Shaping a minibinder for a GIY-YIG nuclease family protein

The starting design was a 79-residue helical minibinder, set against a mostly hydrophobic helix and the neighbouring strands of its target, a GIY-YIG nuclease family protein. All structures and binding effects here are model predictions, and experiments might show something different.

Target sequence: MSPVTMETPLVGAPTGGVYLFSENDNYLYVGRSKRRLNTRLRGHIKKSSKDSPLAFKLAREATGNTEVSYSGANIRKELLADPEFSQAYQNAKARIEKMDIRWVHEPHPIRQALLEIYVSVVLKTPYNDFDTH

Starting binder sequence: QEFKIDEDMSVSEIIELVSELAKQGISDEELIKIFKIVVKNYKKYLSFEDTIELFEELFEKLTGKPDELKETVKELINQ

Here is the predicted structure of the unmutated complex.
């Protein structure tokens, strides 16, 4: 079975779960939501959204803004205001729209959080840094 | 007081500290922040395999449902 992408409706996406983005069997990013997964997943690609950690990290790579100092909340706001970075951020969302998506249903927030971390560690996903800021 | 782990703490000591905080009735959101602190700082001190063991044991201790983590990884990648 081929994985689904956000190029089509996410049929069967649950409320509460853990999800995985990949490209060509390269596992890239794990997230979770205690709410509707469809809403959270679409939030990674919605043009007006500033809440896509994956899109942000992809844009940092594309623009050479990869130093650790570029991970703070204030720096995030400054980067997103820069036109070149903002364009890279939108390009990253277009890329994410074409990524393969997998998910599991898990309604319990504590289990979700532990599963998110465990999956990201086991699969060595490069864009999960678990920054608390 | 801010949650911190020391580089001298064993896997068992970290698990007991987190489990005790969970028993004290802190919110799910605060507990999840503690998990993130553990994984961020834990990588500085412990191997990949010890990190896996830590979160496997935390899952069992906090949820009472051992063995579900490996099955979840398999379910995800086999879709």
């Amino acid at each position: 079975m081929s994985p689904v992408t956000m190029e089509t409706p996410l049929v069967g996406a649950p409320t509460g779960g853990v999800y995985l983005f990949s490209e060509n069997d390269n596992y890239l990013y794990v997230g979770r939501s205690k709410r509707r997964l469809n809403t959270r997943l679409r939030g990674h690609i919605k043009k007006s959204s500033k809440d896509s950690p994956l899109a942000f990290k992809l844009a940092r790579e594309a623009t050479g803004n990869t130093e650790v100092s570029y991970s703070g909340a204030n720096i995030r706001k400054e980067l997103l205001a820069d036109p070149e970075f903002s364009q890279a951020y939108q390009n990253a969302k277009a890329r994410i729209e074409k990524m393969d998506i997998r998910w599991v249903h898990e309604p319990h927030p504590i289990r979700q959080a532990l599963l998110e971390i465990y999956v990201s560690v086991v699969l060595k996903t490069p864009y999960n840094d678990f920054d608390t800021h | 007081q801010e949650f911190k782990i020391d580089e001298d703490m064993s896997v068992s000591e970290i698990i007991e500290l987190v489990s005790e905080l969970a028993k004290q009735g802190i919110s799910d959101e605060e507990l999840i922040k503690i998990f993130k602190i553990v994984v961020k700082n834990y990588k500085k001190y412990l191997s990949f395999e010890d990190t896996i063991e830590l979160f496997e044991e935390l899952f069992e201790k906090l949820t009472g449902k051992p063995d579900e983590l490996k099955e979840t990884v398999k379910e995800l990648i086999n879709q």

Binder helix 2 covered the target's I110, A113, L114 and I117. Helix 3 lay along the same target helix, from R111 to V122, with binder E56 hydrogen-bonded to target Y118. Helix 4 met the target's L115, Y118 and V119 and reached the strand carrying R102, W103 and V104. Every mutation below was made in the binder, on the best design so far, and each variant was compared with that design.

1. D28H+Q79M changed opposite ends of the interface. D28, in helix 2, had touched target I110, while the terminal Q79 had rested on target R102 and hydrogen-bonded to the backbone of W103. The variant was predicted to bind much more weakly and was dropped. H28 still touched I110 and M79 met the target's M1 and R102, but the bond to W103 disappeared, as did a backbone bond from binder L76 to R102. Methionine cannot replace glutamine's amide, so a loosened hold on the strand was plausible, though D28H may have contributed.

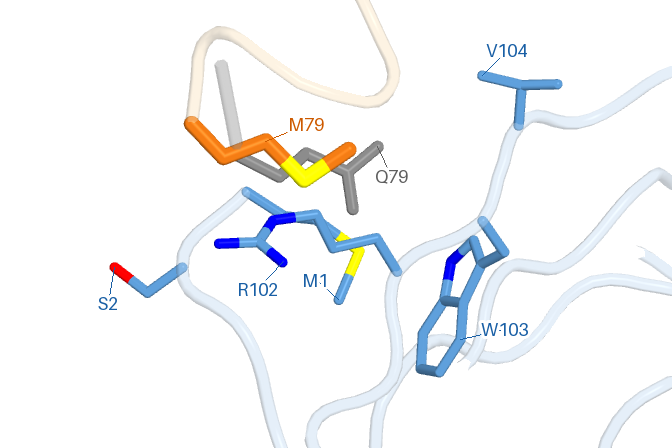
Q79M near the target's M1, R102, W103 and V104, with the old side chain gray, the new one orange and target residues blue. Dashes in these pictures mark polar contacts in a single prediction; the text counts only contacts that most of the models share.

2. In V39N+T63F, the helix 2 valine had touched target I117 and F130, and the helix 3 threonine only target R111. The pair was predicted to be advantageous and was carried forward. F63 spread across the target's H108, I110, R111 and L114, whereas N39 kept only I117. Binder K40 lost its salt bridge to target D131, and binder K43 gained one to D129. The broad aromatic ring, covering surface beyond threonine's reach, seemed the likelier source of the gain, although neither mutation was tested alone.

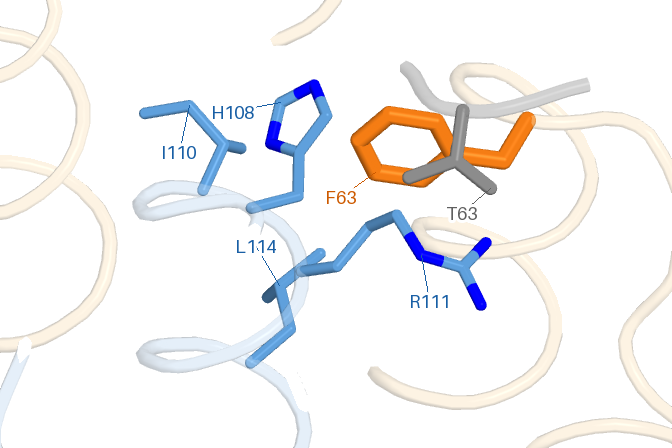
T63F beside the target's H108, I110, R111 and L114.

3. A22Q+F48Q paired a helix 1 position lacking steady target contact with a helix 3 ring that lay against target V121, V122 and K124. It was predicted to be tolerated, without gain, and was not kept. Q22 stayed clear of the target, while Q48 hydrogen-bonded to K124 and to the backbone of V121 and V122. Polar bonds apparently compensated for the lost hydrophobic cover.

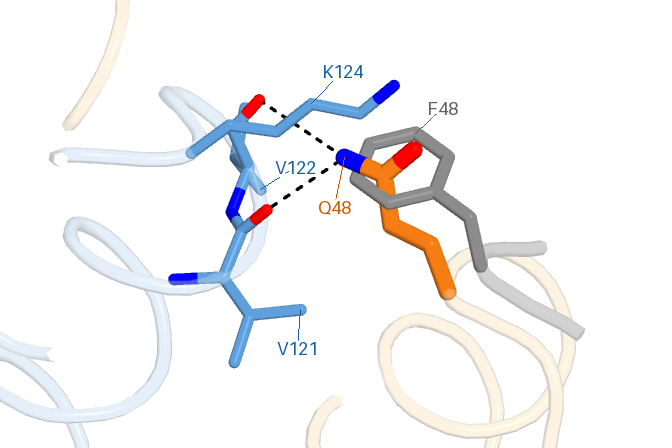
F48Q with the target's V121, V122 and K124.

4. I52L+E68H+T72M altered helices 3 and 4. I52 had touched target Y118 and V122, E68 had formed a salt bridge with target R111, and T72 had sat on target V104 and L115. Predicted to bind more tightly, this became the best design so far. L52 added target V121, H68 hydrogen-bonded to target E106 instead of pairing with R111, and M72 kept threonine's partners. The longer, less polar methionine may have fitted that hydrophobic patch better, but the credit could not be divided.

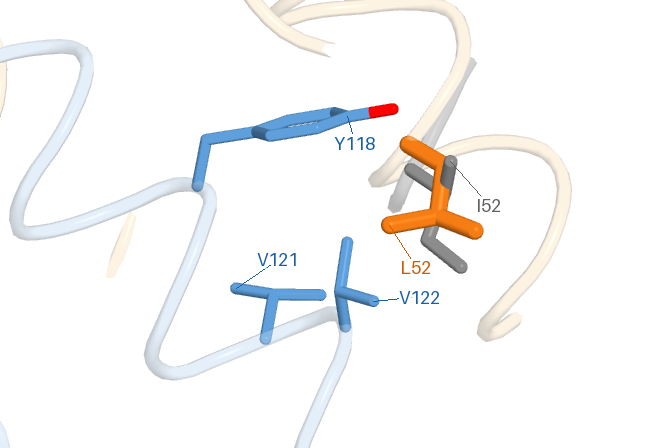
I52L against the target's Y118, V121 and V122.

5. I15V+F35L+L76A shortened three side chains. I15, in helix 1, had no steady target contact; F35, in helix 2, had covered target I110 and L114; and L76, in helix 4, had nestled among target L20, R102, W103, V104 and V119. The set was predicted to be severely damaging and was rejected. No reliable binding arrangement emerged, so new contacts could not be read. Emptying the pocket around L76 was a reasonable suspect, though changes to the binder's own core could also have mattered.

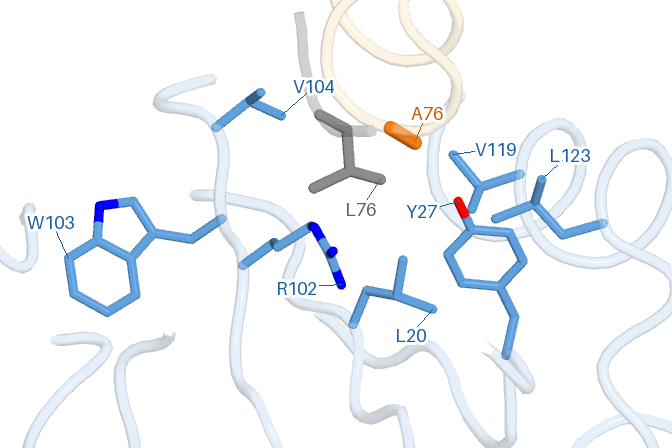
L76A, with the variant overlaid on the earlier design's pose, near the target's L20, R102, W103, V104 and V119.

6. F48Q+K70S again replaced the ring over target V121, V122 and K124, along with a helix 4 lysine that only grazed target Y118. Predicted binding was essentially unchanged, and neither mutation was kept. Q48 bonded to the backbone of V121 and V122, and S70 remained peripheral. The salt bridge from binder K43 to target D129 vanished, suggesting that it was dispensable.

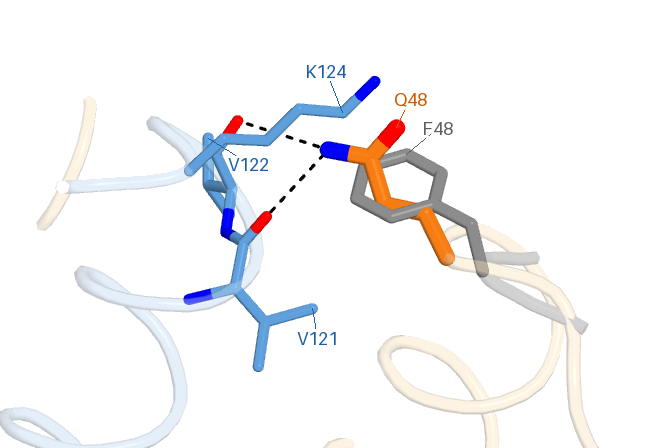
F48Q alongside the target's V121, V122 and K124.

7. V73S+E75K changed helix 4 residues that had touched target Y118 and V104, respectively. Both were predicted to be tolerated together, leaving the best design so far in place. S73 and K75 kept those partners, so neither site seemed demanding about polarity or charge. Binder H68 lost its bond to target E106 with no evident net cost.

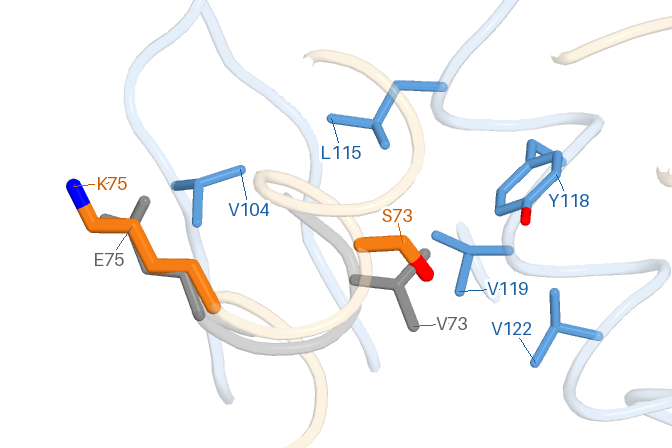
V73S and E75K near the target's V104, L115, Y118 and V119.

8. K43E+L69V reversed a helix 2 charge paired with target D129 and shortened a helix 4 leucine lying on target L115 and Y118. Much weaker binding was predicted, and the variant was discarded. E43 had no steady contact, and V69 no longer reached L115. Since variant 6 had managed without the salt bridge, the likelier causes were lost hydrophobic packing or repulsion between E43 and D129.

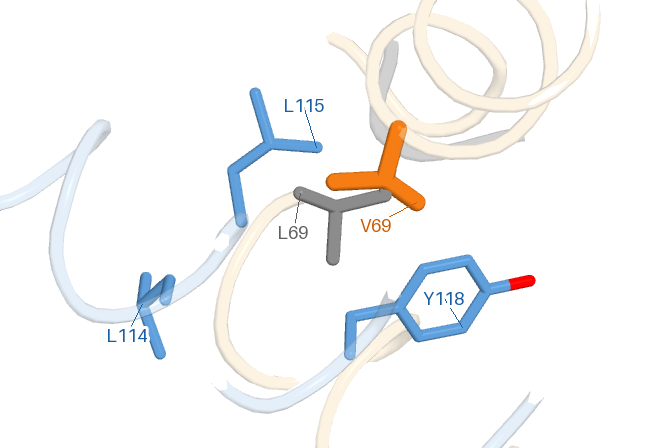
L69V beside the target's L114, L115 and Y118.

9. F59Q+F63Y made two helix 3 rings more polar. F59 had rested on target R111 and L114, and F63 in the current design on target H108, I110 and R111. This was predicted to be damaging and was not adopted. Y63 preserved those contacts, but Q59 lost R111. A ring can lie along arginine's long side chain, so its removal at 59 probably mattered more, though the added hydroxyl at 63 could not be cleared.

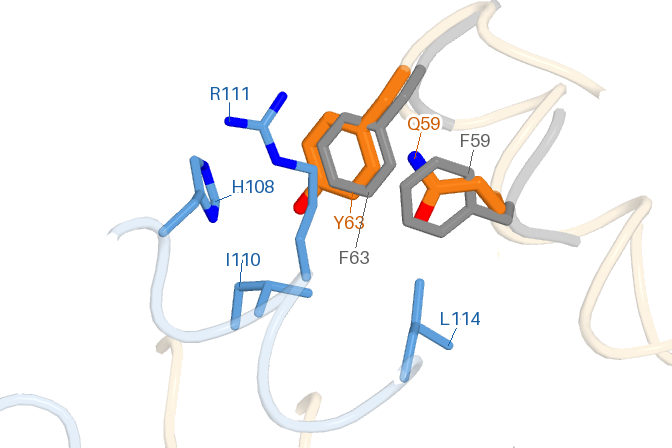
F59Q and F63Y with the target's H108, I110, R111 and L114.

10. F48Q+E75K combined earlier mutations, at the ring touching target V121, V122 and K124 and the glutamate touching target V104. The prediction was again neutral, so nothing was carried forward. Q48 bonded to the backbone of V121 and stayed against K124, while K75 retained V104. Both positions appeared permissive.

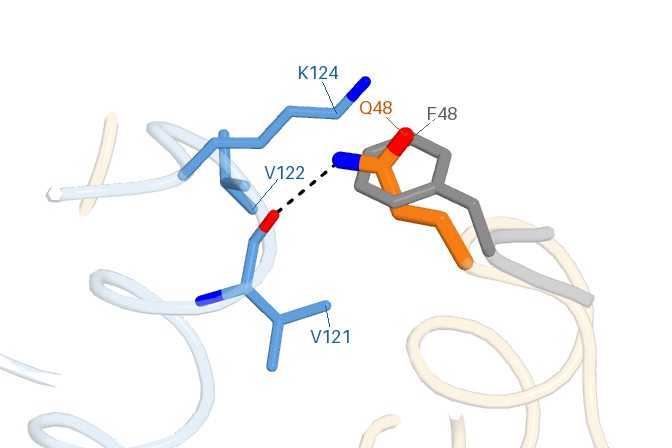
F48Q next to the target's V121, V122 and K124.

11. F35L+F59N+L76A reduced the side chains covering target I110 and L114, target R111 and L114, and the pocket by target L20 and V104, respectively. The variant was predicted to bind far more weakly and was set aside. L35 and N59 each kept only L114, and A76 merely brushed R102 and V104. Alanine seemed too short for the pocket, in line with variant 5, and a polar residue at 59 again lost R111, as in variant 9.

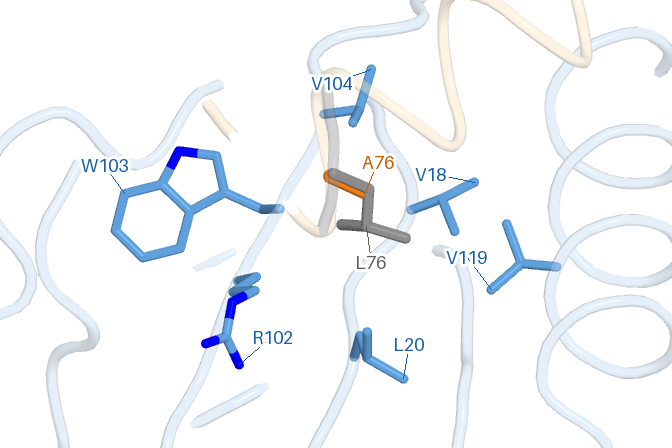
L76A among the target's V18, L20, R102, W103, V104 and V119.

12. D28E+L31H+F63P changed two helix 2 residues touching target I110 and the ring lying over target H108, I110 and R111. It was predicted to be highly damaging and was rejected. The binder shifted on the target, and P63 made no steady contact. H31 still touched I110, while E28 met target P109 and formed a salt bridge with target K34. Proline removed the ring and probably distorted the end of helix 3, and histidine may have suited I110 less well than leucine.

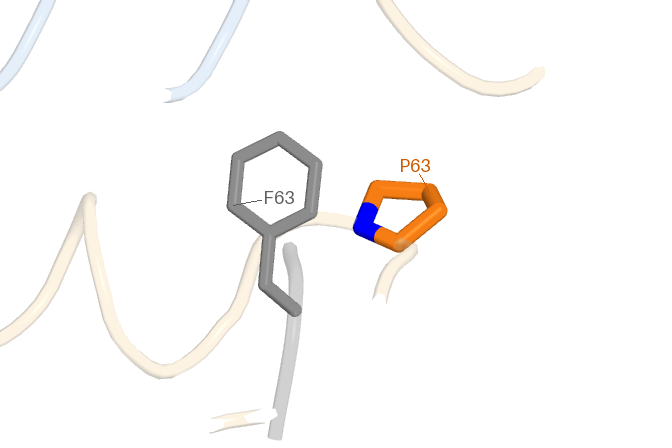
F63P, with the old binder overlaid on the new pose and no target residue near enough to be drawn.

13. F48Y+F63L+K70G altered the ring by target V121, V122 and K124, the ring by target H108, I110 and R111, and the lysine skimming target Y118. Binding was predicted to weaken, so the variant was dropped. Y48 added a bond to the backbone of V122, G70 remained marginal, and L63 lost H108. Leucine's shorter reach could explain the result, as could glycine's tendency to destabilize a helix.

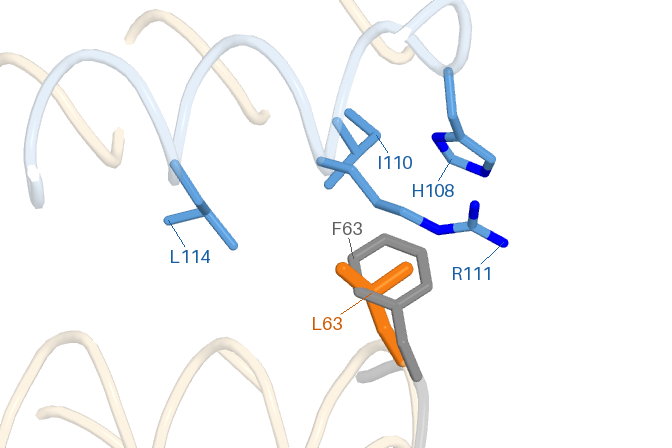
F63L facing the target's H108, I110, R111 and L114.

14. S10T+T51Q joined a loop position without steady target contact to a helix 3 threonine touching target V121. The mutations were predicted to be tolerated but were not retained. T10 stayed off the interface and Q51 only brushed V121, suggesting that the original contact contributed little.

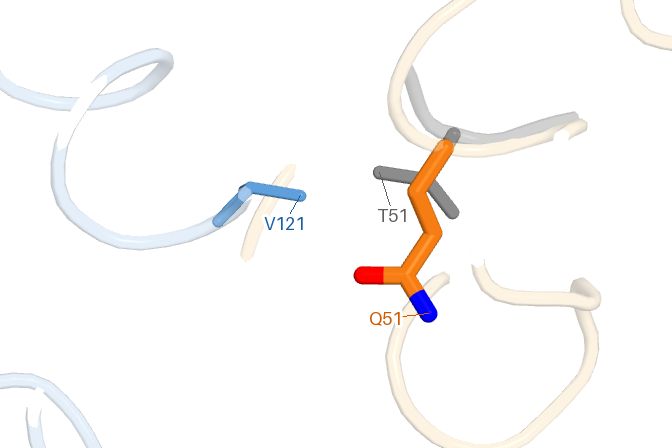
T51Q near the target's V121.

15. L46M+T51Q changed the same threonine on target V121, this time with a loop leucine that had no steady target partner. Predicted binding held level, and the best design so far stood. M46 made no lasting contact and Q51 again drew back from V121, supporting a minor role for position 51.

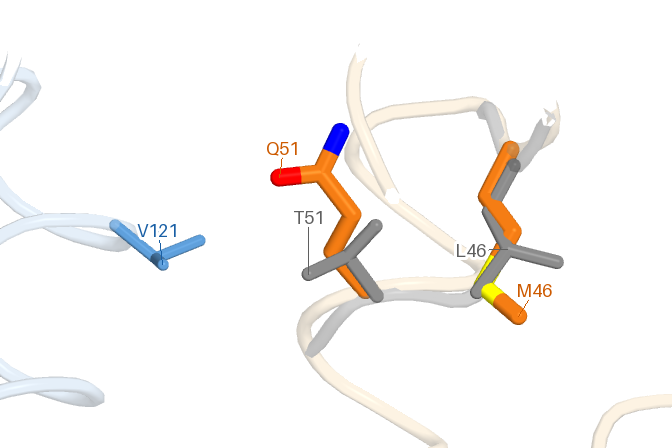
L46M and T51Q with the target's V121.

16. F35L+L52I replaced the ring on target I110 and L114 and restored the original isoleucine where L52 had touched target Y118, V121 and V122. The pair was predicted to be tolerated, with no reason to keep it. L35 lost I110 and I52 lost V121. This hinted that variant 4 owed more to its helix 4 mutations, and that F35L was not the main problem in variants 5 and 11.

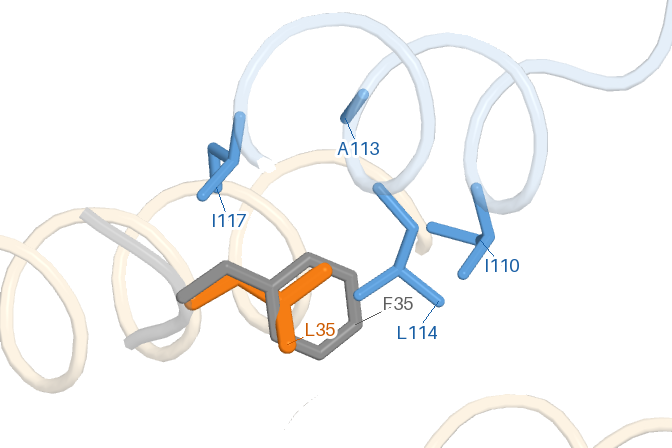
F35L beside the target's I110, A113, L114 and I117.

17. F48Y+F55W enlarged two helix 3 rings, one on target V121, V122 and K124 and the other on target L114 and I117. No appreciable change in binding was predicted, and neither was adopted. Both kept their partners, and Y48 again bonded to the backbone of V122. Its tolerance here pointed to F63L or K70G as the cause of the loss in variant 13.

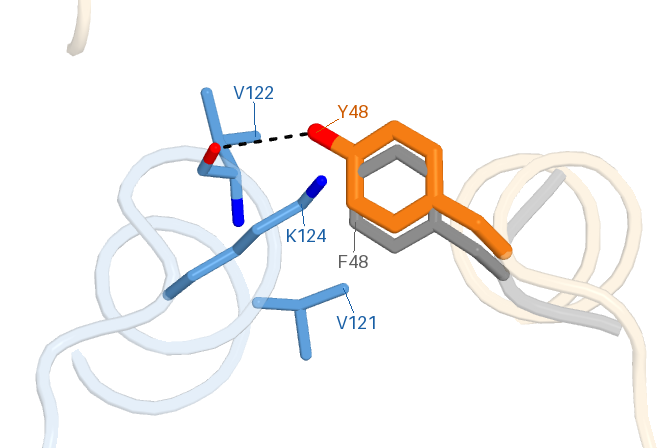
F48Y against the target's V121, V122 and K124.

18. F35L+Y42F trimmed helix 2 side chains, F35 on target I110 and L114 and Y42 on target V121. The variant was predicted to bind about as well and was not carried forward. L35 kept only L114, and F42 had no steady contact. Neither lost contact appeared essential.

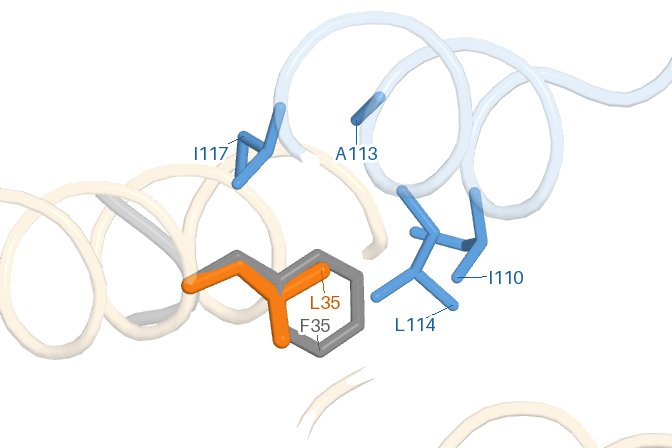
F35L with the target's I110, A113, L114 and I117.

19. E56K+L69F changed the helix 3 glutamate hydrogen-bonded to target Y118 and the helix 4 leucine on target L115 and Y118. The pair was predicted to be strongly damaging and was rejected. K56 lost steady contact, and although F69 added target L114, binder I32 and F35 slipped off target I110. Lysine could not accept the tyrosine's hydrogen bond, and the bulkier ring may have nudged the binder out of its fit.

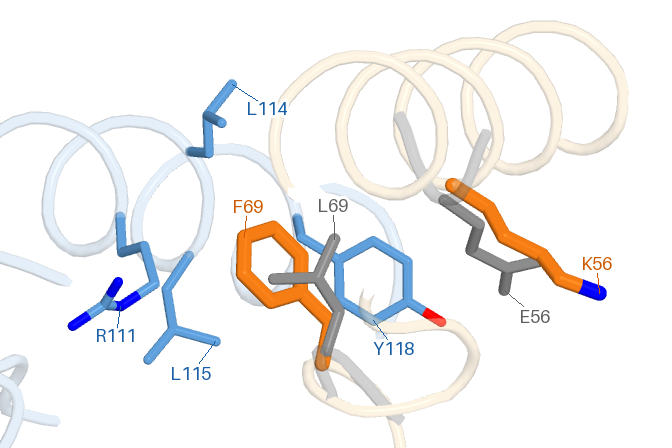
E56K and L69F near the target's R111, L114, L115 and Y118.

The best design overall was variant 4, carrying V39N+I52L+T63F+E68H+T72M. It was predicted to bind more tightly than the starting design, with a confidently modelled interface.

Final binder sequence: QEFKIDEDMSVSEIIELVSELAKQGISDEELIKIFKIVNKNYKKYLSFEDTLELFEELFEKLFGKPDHLKEMVKELINQ

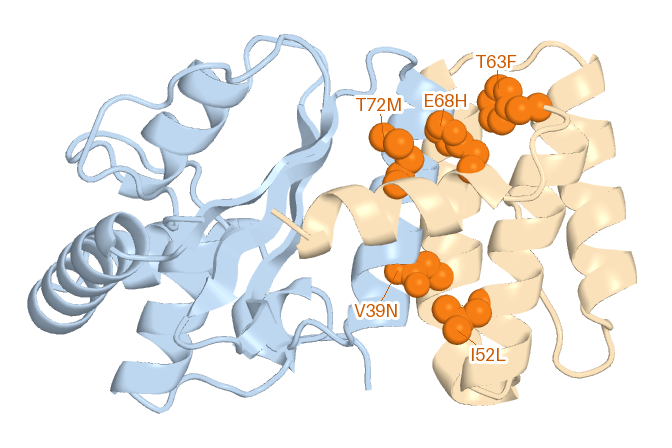
The whole final complex, with the target pale blue, the binder pale orange and side chains that differ from the start as orange spheres.

The predictions favored broad hydrophobic cover of the target helix from I110 to V122, plus a hold on the adjoining strand, although mutations always came in groups and single-position preferences remained inferences. They favored phenylalanines at binder positions 59 and 63 around target R111, leucine at 69 on target L115 and Y118, and leucine at 76 in the pocket by target L20 and V104. Methionine at 72 and histidine at 68 belonged to an advantageous set. The polar partners worth preserving were binder E56 for target Y118 and binder Q79 for the backbone of target W103.

Other binder positions allowed more freedom: phenylalanine or leucine at 35, leucine or isoleucine at 52, phenylalanine or tryptophan at 55, and an aromatic ring or glutamine at 48. Positions 51, 73 and 75 accepted the polar replacements tried. The predictions argued against alanine at 76, polar residues at 59, leucine or proline at 63, a smaller or bulkier residue at 69, and charge reversal at 43 or 56.